Scientist: The target is the ADF-H domain of Drosophila melanogaster twinfilin: EQLAKVFGKAKNGKFRVIKVSIENEQLSCGATAETKKDWERDYDKLIGPLLEKDVPCYILYRLDAKIPLGYSWLLISWTPDTASIRQKMVYASTKATLKTEFGSAYITEELHATTLDECTLEGYR

The starting binder is a nanobody: QLQLVESGGGLVQAGGSMRLSCAASRNIIDYAMGWHRQAPGKQRELVAKILDDGEIYADSVKGRFTISRDNTKNTVYLQMNSLKVEDTAVYYCAATPRYSLDKYWGQGTQVTVSS

Predicted starting complex, target first:
Amino acid sequence: EQLAKVFGKAKNGKFRVIKVSIENEQLSCGATAETKKDWERDYDKLIGPLLEKDVPCYILYRLDAKIPLGYSWLLISWTPDTASIRQKMVYASTKATLKTEFGSAYITEELHATTLDECTLEGYR
Amino acid sequence: QLQLVESGGGLVQAGGSMRLSCAASRNIIDYAMGWHRQAPGKQRELVAKILDDGEIYADSVKGRFTISRDNTKNTVYLQMNSLKVEDTAVYYCAATPRYSLDKYWGQGTQVTVSS
């Protein structure tokens, strides 16, 4: 499914989390999961399982805090130290494009993570 | 230590169905179990993962694939329906200990979808 359609569905409440990857130098949707509980209870159940040890990705995670456009979102840039230098550079340079395509006004929190501990709810806080 | 053996792959026509199995050499209760796939020239990607209280699916397979497990047989399944040529890949079973990103991998099983 095209990334723009996935983003639209997410903003309408269909998804709690979107995993975004870069394939062939383009952003693509890797995976999605729907809301189960509130954002705190869903956090550890959904985010960690989407990460790969050696592969960067972006995670867009819906928080339940409201903003004029709907709900606020957290952007996690997962860039593990074990990823190749090329992938680290590509993900670092592509983050602004992702924020523009998703809608920068929706993203109220950002996290740069290189370890699993940083991606837990406790690590977020 | 933990060994994973996939079976059930092969050739299938588009629109068809196929069921993959992953047999584990020991109890898998403390592992997050999942399926990944790798098409030629592409990165390995998550297909599905079974959690304590639900499942995660890749966007490309939602509504067509179902992951399940049989705890009495230490076996994980991937039911694949409405197969597309784009599903052609080597499919790998993976087991991940809690709070780790280190995975045990199977050897993989080829799935080829022809039009």
């Amino acid at each position: 499914e095209q990334l723009a359609k996935v983003f639209g569905k997410a903003k309408n409440g269909k998804f709690r989390v979107i995993k975004v990857s870069i394939e062939n130098e383009q952003l693509s949707c890797g995976a999605t999961a729907e809301t189960k509980k509130d954002w705190e209870r869903d956090y550890d159940k959904l985010i960690g399982p989407l990460l790969e040890k050696d592969v960067p990705c972006y995670i867009l995670y819906r928080l339940d805090a409201k903003i004029p456009l709907g709900y606020s979102w957290l952007l996690i840039s997962w860039t593990p130290d074990t990823a190749s230098i090329r992938q680290k550079m590509v993900y670092a340079s592509t983050k602004a494009t992702l924020k523009t395509e998703f809608g920068s006004a929706y993203i109220t929190e950002e996290l740069h993570a290189t370890t699993l501990d940083e991606c837990t709810l406790e690590g977020y806080r | 230590q933990l060994q994973l053996v996939e079976s059930g792959g092969g050739l299938v026509q588009a629109g068809g169905s196929m069921r993959l199995s992953c047999a584990a050499s020991r109890n898998i209760i403390d592992y997050a179990m999942g399926w990944h796939r790798q098409a030629p020239g592409k990165q390995r990607e998550l297909v599905a993962k079974i959690l304590d209280d639900g499942e995660i699916y890749a966007d490309s397979v939602k509504g067509r694939f179902t992951i399940s497990r049989d705890n009495t047989k230490n076996t994980v399944y991937l039911q694949m329906n409405s197969l597309k040529v784009e599903d052609t890949a080597v499919y790998y079973c993976a087991a991940t200990p809690r709070y780790s990103l280190d995975k045990y991998w199977g050897q993989g099983t080829q799935v080829t979808v022809s039009s």

Where does it sit?

Colleague: Numbering each chain sequentially, without an antibody scheme, the site includes the target's Cys29 to Ala33 strand, a helical stretch from Asp44 to Leu50, and a patch formed by Leu51, Lys53, Trp78 and Leu116. All structures and binding changes here are computed predictions, not measurements.

Scientist: What does A58S/L101Y do to affinity for the target?

Colleague: It sharply reduces predicted affinity. In CDR3, Leu101 nestles against target Leu51, Lys53, Trp78 and Leu116, while CDR2's Ala58 only grazes target Gly30 and Ala31. The edited binder cannot be placed reliably. Tyrosine may be too bulky or polar for that patch, though neither edit is isolated.

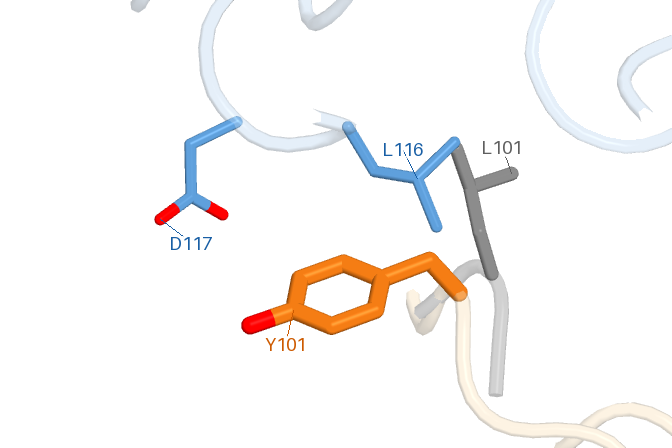
L101Y near target Leu116 and Asp117, with the old binder laid onto the new pose, the old side chain gray, the new one orange and target residues blue. The close-ups each come from a single predicted structure, whose polar contacts are dashed; some don't hold up in repeat predictions, and the text doesn't count them.

Scientist: How would I28V/R98Q change the starting design's interaction?

Colleague: It would strengthen it slightly, by prediction, making this the best design so far. Neither CDR1 position 28 nor CDR3 position 98 touches the target consistently, before or after, so contacts don't explain the gain.

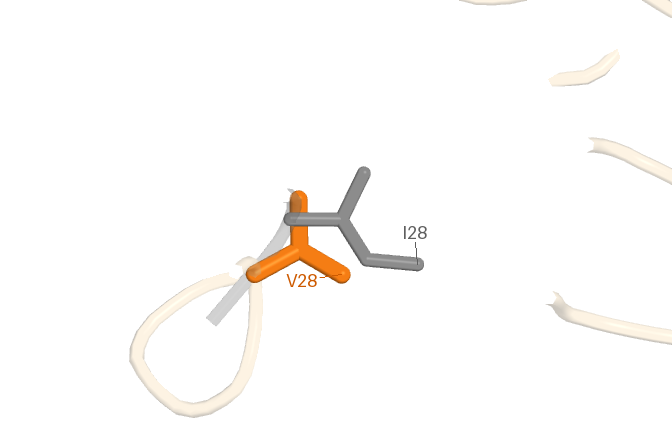
I28V, with no target residue close enough to draw.

Scientist: In which direction does adding K49M/Y57T shift affinity?

Colleague: Upward, as modelled, and both CDR2 edits carry forward. Met49 gives up lysine's hydrogen bond to the backbone of target Pro49 but still rests on that residue, whose nonpolar ring suits methionine. Tyr57 only brushes target Ala31 and Thr32, whereas Thr57 pairs with Thr32 backbone to backbone. Binder Tyr99 also reaches target Thr120, while binder Lys103 loses its salt bridge to target Glu52. This candidate alone cannot divide the credit.

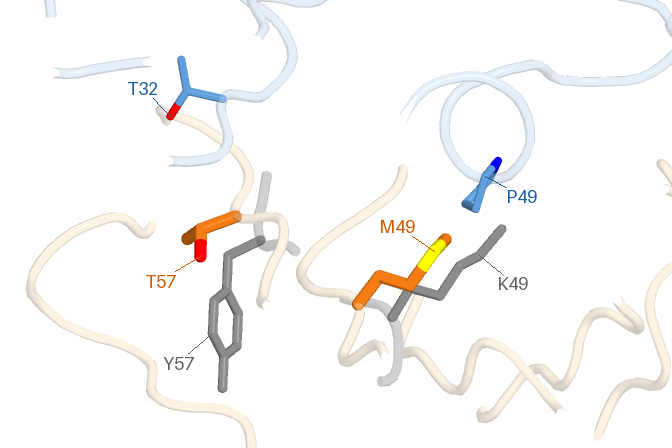
K49M/Y57T with target Thr32 and Pro49.

Scientist: What would you expect from D52L?

Colleague: Expect weaker binding. CDR2's Asp52 forms a salt bridge with target Lys45, while leucine finds no lasting partner. Binder Thr57 and Asp59 also lose their backbone bonds to the target strand, so the aspartate may help position the whole segment.

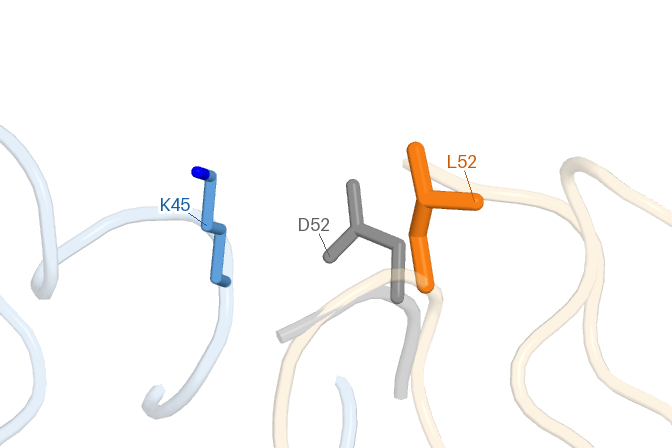
D52L with target Lys45.

Scientist: Should L51D/D53E bind worse than the best design so far?

Colleague: Yes, it is predicted to be far worse. In CDR2, Leu51 lies against target Pro49 and Asp53 pairs with target Lys45; afterward, no dependable pose emerges. Putting a charge against proline may be costly, but the longer glutamate could contribute too.

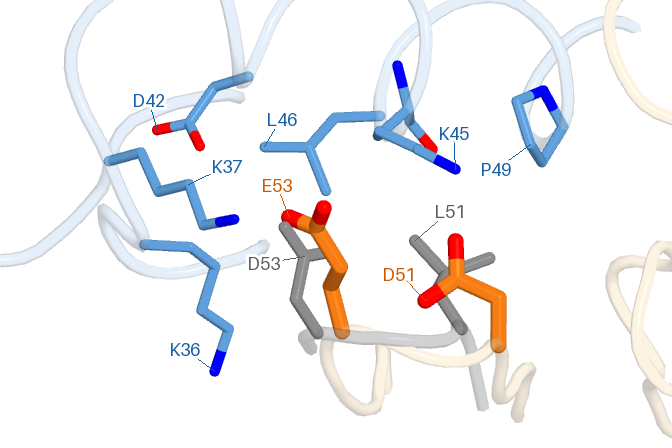
L51D/D53E with target residues including Lys45, Leu46 and Pro49.

Scientist: How does the reversion T57Y compare with the best design so far?

Colleague: It probably matches it, and Thr57 stays. Tyrosine keeps the backbone bond to target Thr32, which needs no particular side chain. Binder Asp53 loses its salt bridge while Lys103 regains its own. That suggests K49M matters more in the earlier pair.

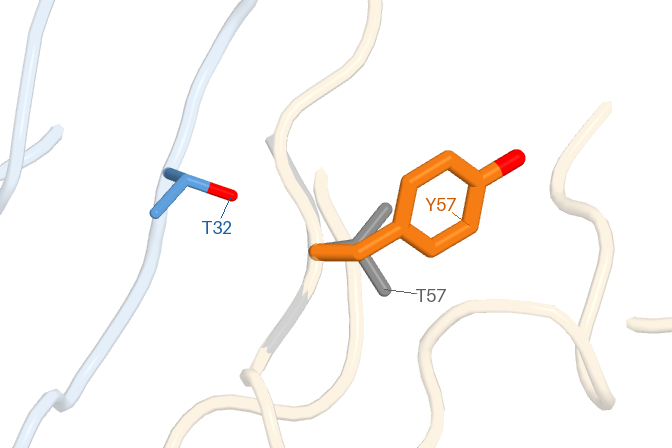
T57Y with target Thr32.

Scientist: What does D53R do to affinity?

Colleague: It reduces predicted affinity. The salt bridge to target Lys45 gives way to an arginine pressed against target Lys37, and both backbone bonds to the strand disappear. Repulsion between positive charges plausibly outweighs some new packing nearby.

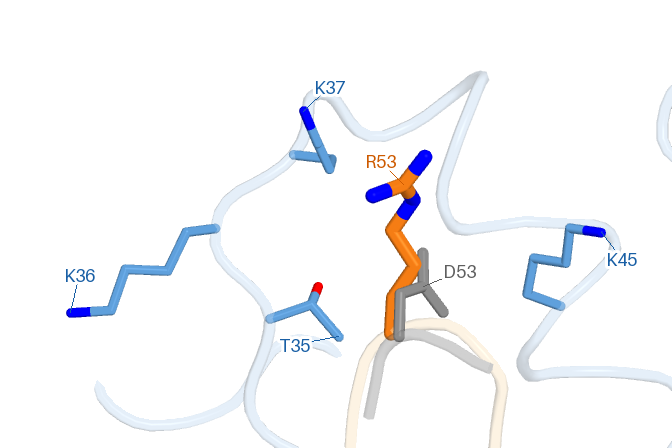
D53R with target Thr35, Lys36, Lys37 and Lys45.

Scientist: How would I29R/Q98R change the interaction?

Colleague: It would weaken it, as modelled. Neither position, in CDR1 and CDR3 respectively, holds a target contact before or after. Yet binder Tyr99 loses its packing against target Asp44 and Thr120, and binder Asp59 its backbone bond to target Gly30. The added positive charge may act indirectly, but the cause is unclear.

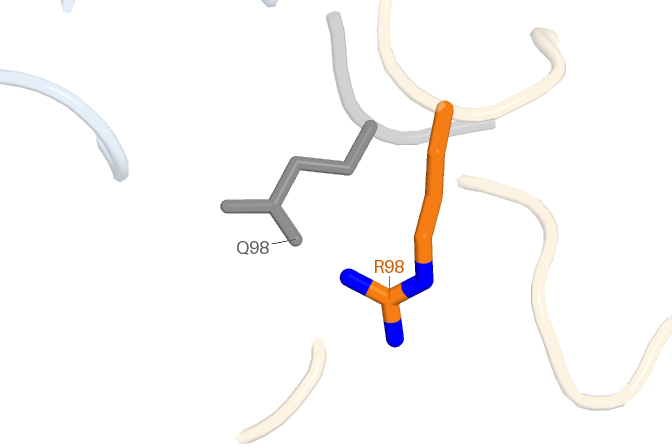
Q98R, with no target residue close enough to draw.

Scientist: Which way does L51M/S100F shift affinity?

Colleague: Steeply downward, in the prediction. Met51 still meets target Pro49, and CDR3's Phe100, like serine, only skims target Leu116. However, binder Tyr99 and Leu101 lose some packing, while framework Gln43 and Arg44 acquire target contacts. The binder may be shifting to accommodate the new side chains, though neither can be blamed alone.

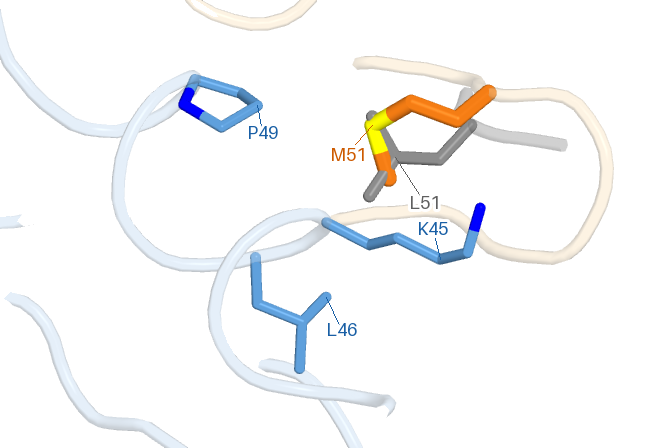
L51M with target Lys45, Leu46 and Pro49.

Scientist: What would you expect from A32V/T57Y?

Colleague: Expect roughly unchanged binding, so neither edit is kept. In CDR1, valine leans on target Pro49 just as alanine does. Here Tyr57 loses the backbone bond to target Thr32, while binder Met49 gains contact with target Leu50, perhaps compensating.

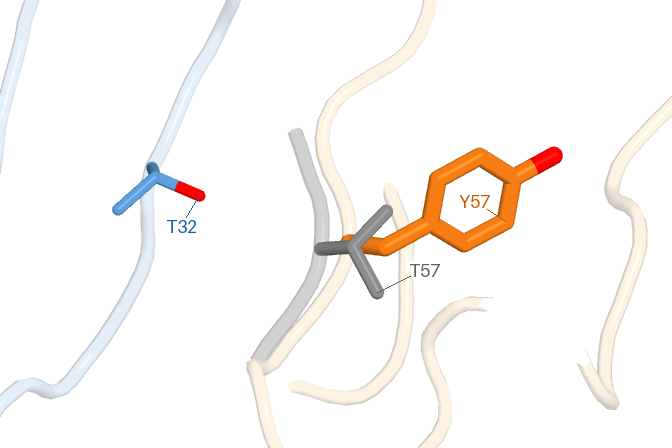
T57Y with target Thr32.

Scientist: Should M49K bind worse than the best design so far?

Colleague: Yes, slightly worse by prediction. Lysine restores the hydrogen bond to target Pro49's backbone, but binder Thr57 loses its strand pairing and Tyr99 its packing. With the edit isolated, a nonpolar side chain seems modestly preferable here, even at the cost of that hydrogen bond.

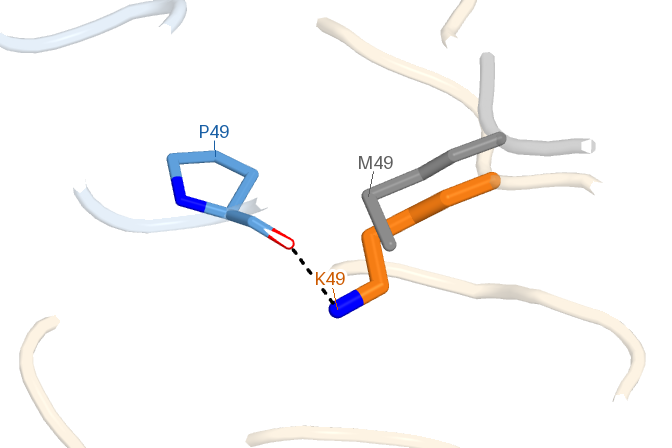
M49K with target Pro49.

Scientist: How does T57Y/Y99G compare?

Colleague: It probably matches the best design so far, without replacing it. Tyr57 retains the backbone bond to target Thr32. In CDR3, Tyr99 hydrogen-bonds to target Asp44 and lies against it and Thr120, whereas glycine merely grazes target Leu116. Those tyrosine contacts appear dispensable, at least in this combination.

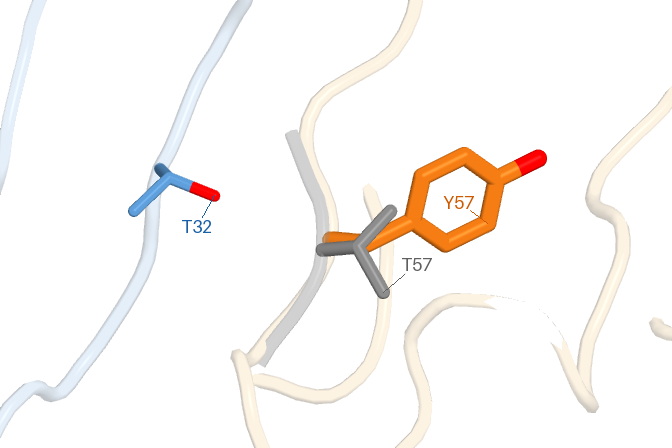
T57Y with target Thr32.

Scientist: What does I29G/T57Y do to affinity?

Colleague: It leaves predicted affinity about the same and isn't adopted. Binder position 29 has no stable contact as isoleucine or glycine, and Tyr57 keeps the bond to target Thr32. Binder Asp53's salt bridge and Asp59's backbone bond drop out at little apparent cost.

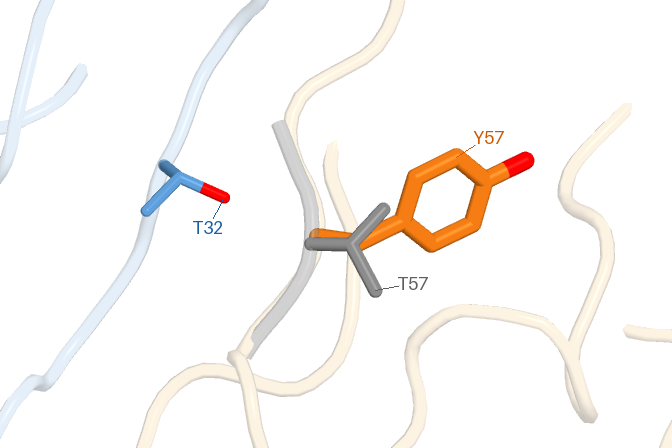
T57Y with target Thr32.

Scientist: How would D53H/I56V change the interaction?

Colleague: It likely wouldn't change modelled binding, so both CDR2 edits are left behind. Histidine trades the salt bridge for packing against target Lys36, Lys37 and Lys45. Being mostly neutral, it may suit those lysines better than arginine does. Val56 keeps isoleucine's contact with target Leu50 but exchanges Leu46 for Ala31 and Ala33, all nonpolar partners.

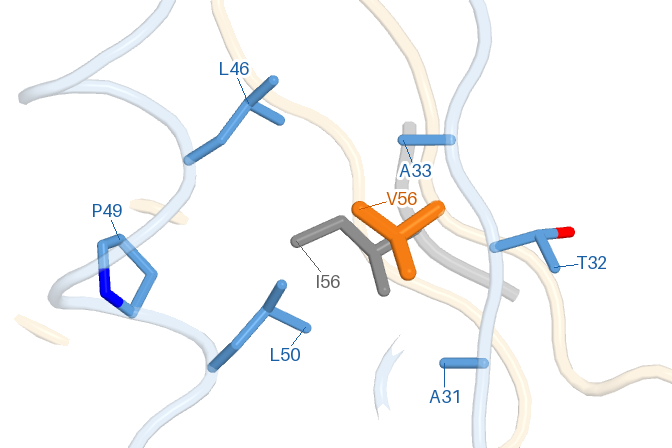
I56V with target residues including Ala31, Ala33, Leu46 and Leu50.

Scientist: In which direction does G54S shift affinity?

Colleague: Strongly upward, by prediction, and this becomes the best design so far. CDR2's Gly54 hardly reaches target Lys36, whereas serine settles against target Leu46. Binder Leu51 moves from target Pro49 to Lys45, against which binder Asp52 now packs too. Framework Lys62 gains a hydrogen bond to target Thr32's backbone, although binder Asp53 loses its salt bridge. Serine may fill a small gap and steady a flexible turn.

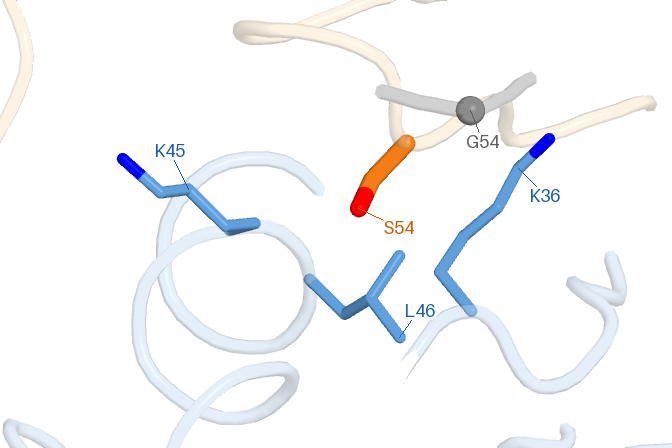
G54S with target Lys36, Lys45 and Leu46.

Scientist: What would you expect from T57Y with Ser54 in place?

Colleague: Expect about the same binding, so Thr57 remains. The backbone bond to target Thr32 persists. Binder Lys62 swaps its hydrogen bonds with Thr32 for a salt bridge to target Glu1 and contact with Phe15, apparently an even trade.

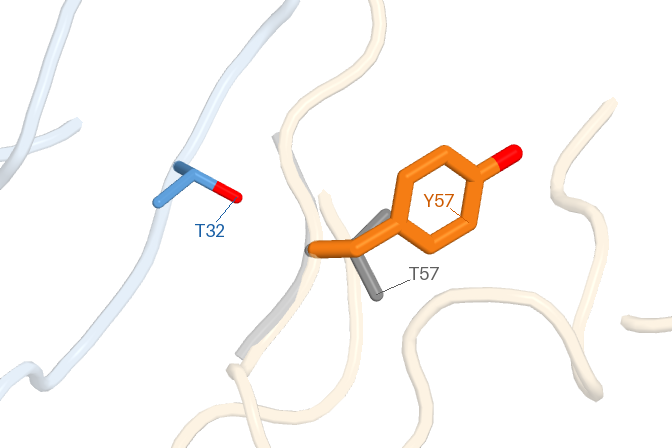
T57Y with target Thr32.

Scientist: Which design is best overall?

Colleague: The one carrying I28V/K49M/G54S/Y57T/R98Q, predicted to bind far better than the start, with a confidently modelled interface: QLQLVESGGGLVQAGGSMRLSCAASRNVIDYAMGWHRQAPGKQRELVAMILDDSEITADSVKGRFTISRDNTKNTVYLQMNSLKVEDTAVYYCAATPQYSLDKYWGQGTQVTVSS

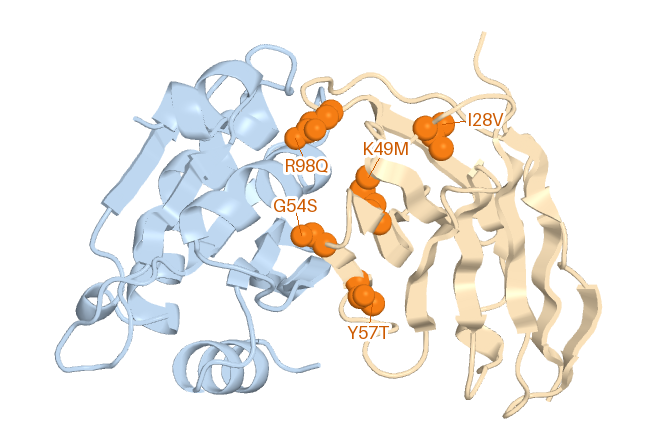
The final complex, with the target pale blue, the binder pale orange and side chains that differ from the start as orange spheres.

Scientist: So what does this target want from a binder?

Colleague: The predictions favor a CDR2 fitted closely to the target's Lys45 to Leu50 stretch. Serine at binder position 54 has the strongest support, followed by aspartate at 52 and, modestly, methionine at 49. Binder Leu51 and Ile56 supply nonpolar packing. Binder positions 57 and 59 hold the target strand through their backbones, helped by Lys62, and 57 accepts threonine or tyrosine. In CDR3, Leu101 covers the patch around target Trp78, and Asp102 pairs with target Lys53.

The predictions disfavor leucine at binder position 52 and arginine at 53, beside the target's lysines, as well as arginines added together at 29 and 98. The largest predicted losses all involve replacing binder Leu51 or Leu101, always alongside another edit, so keeping both is prudent, though neither is shown to be essential alone.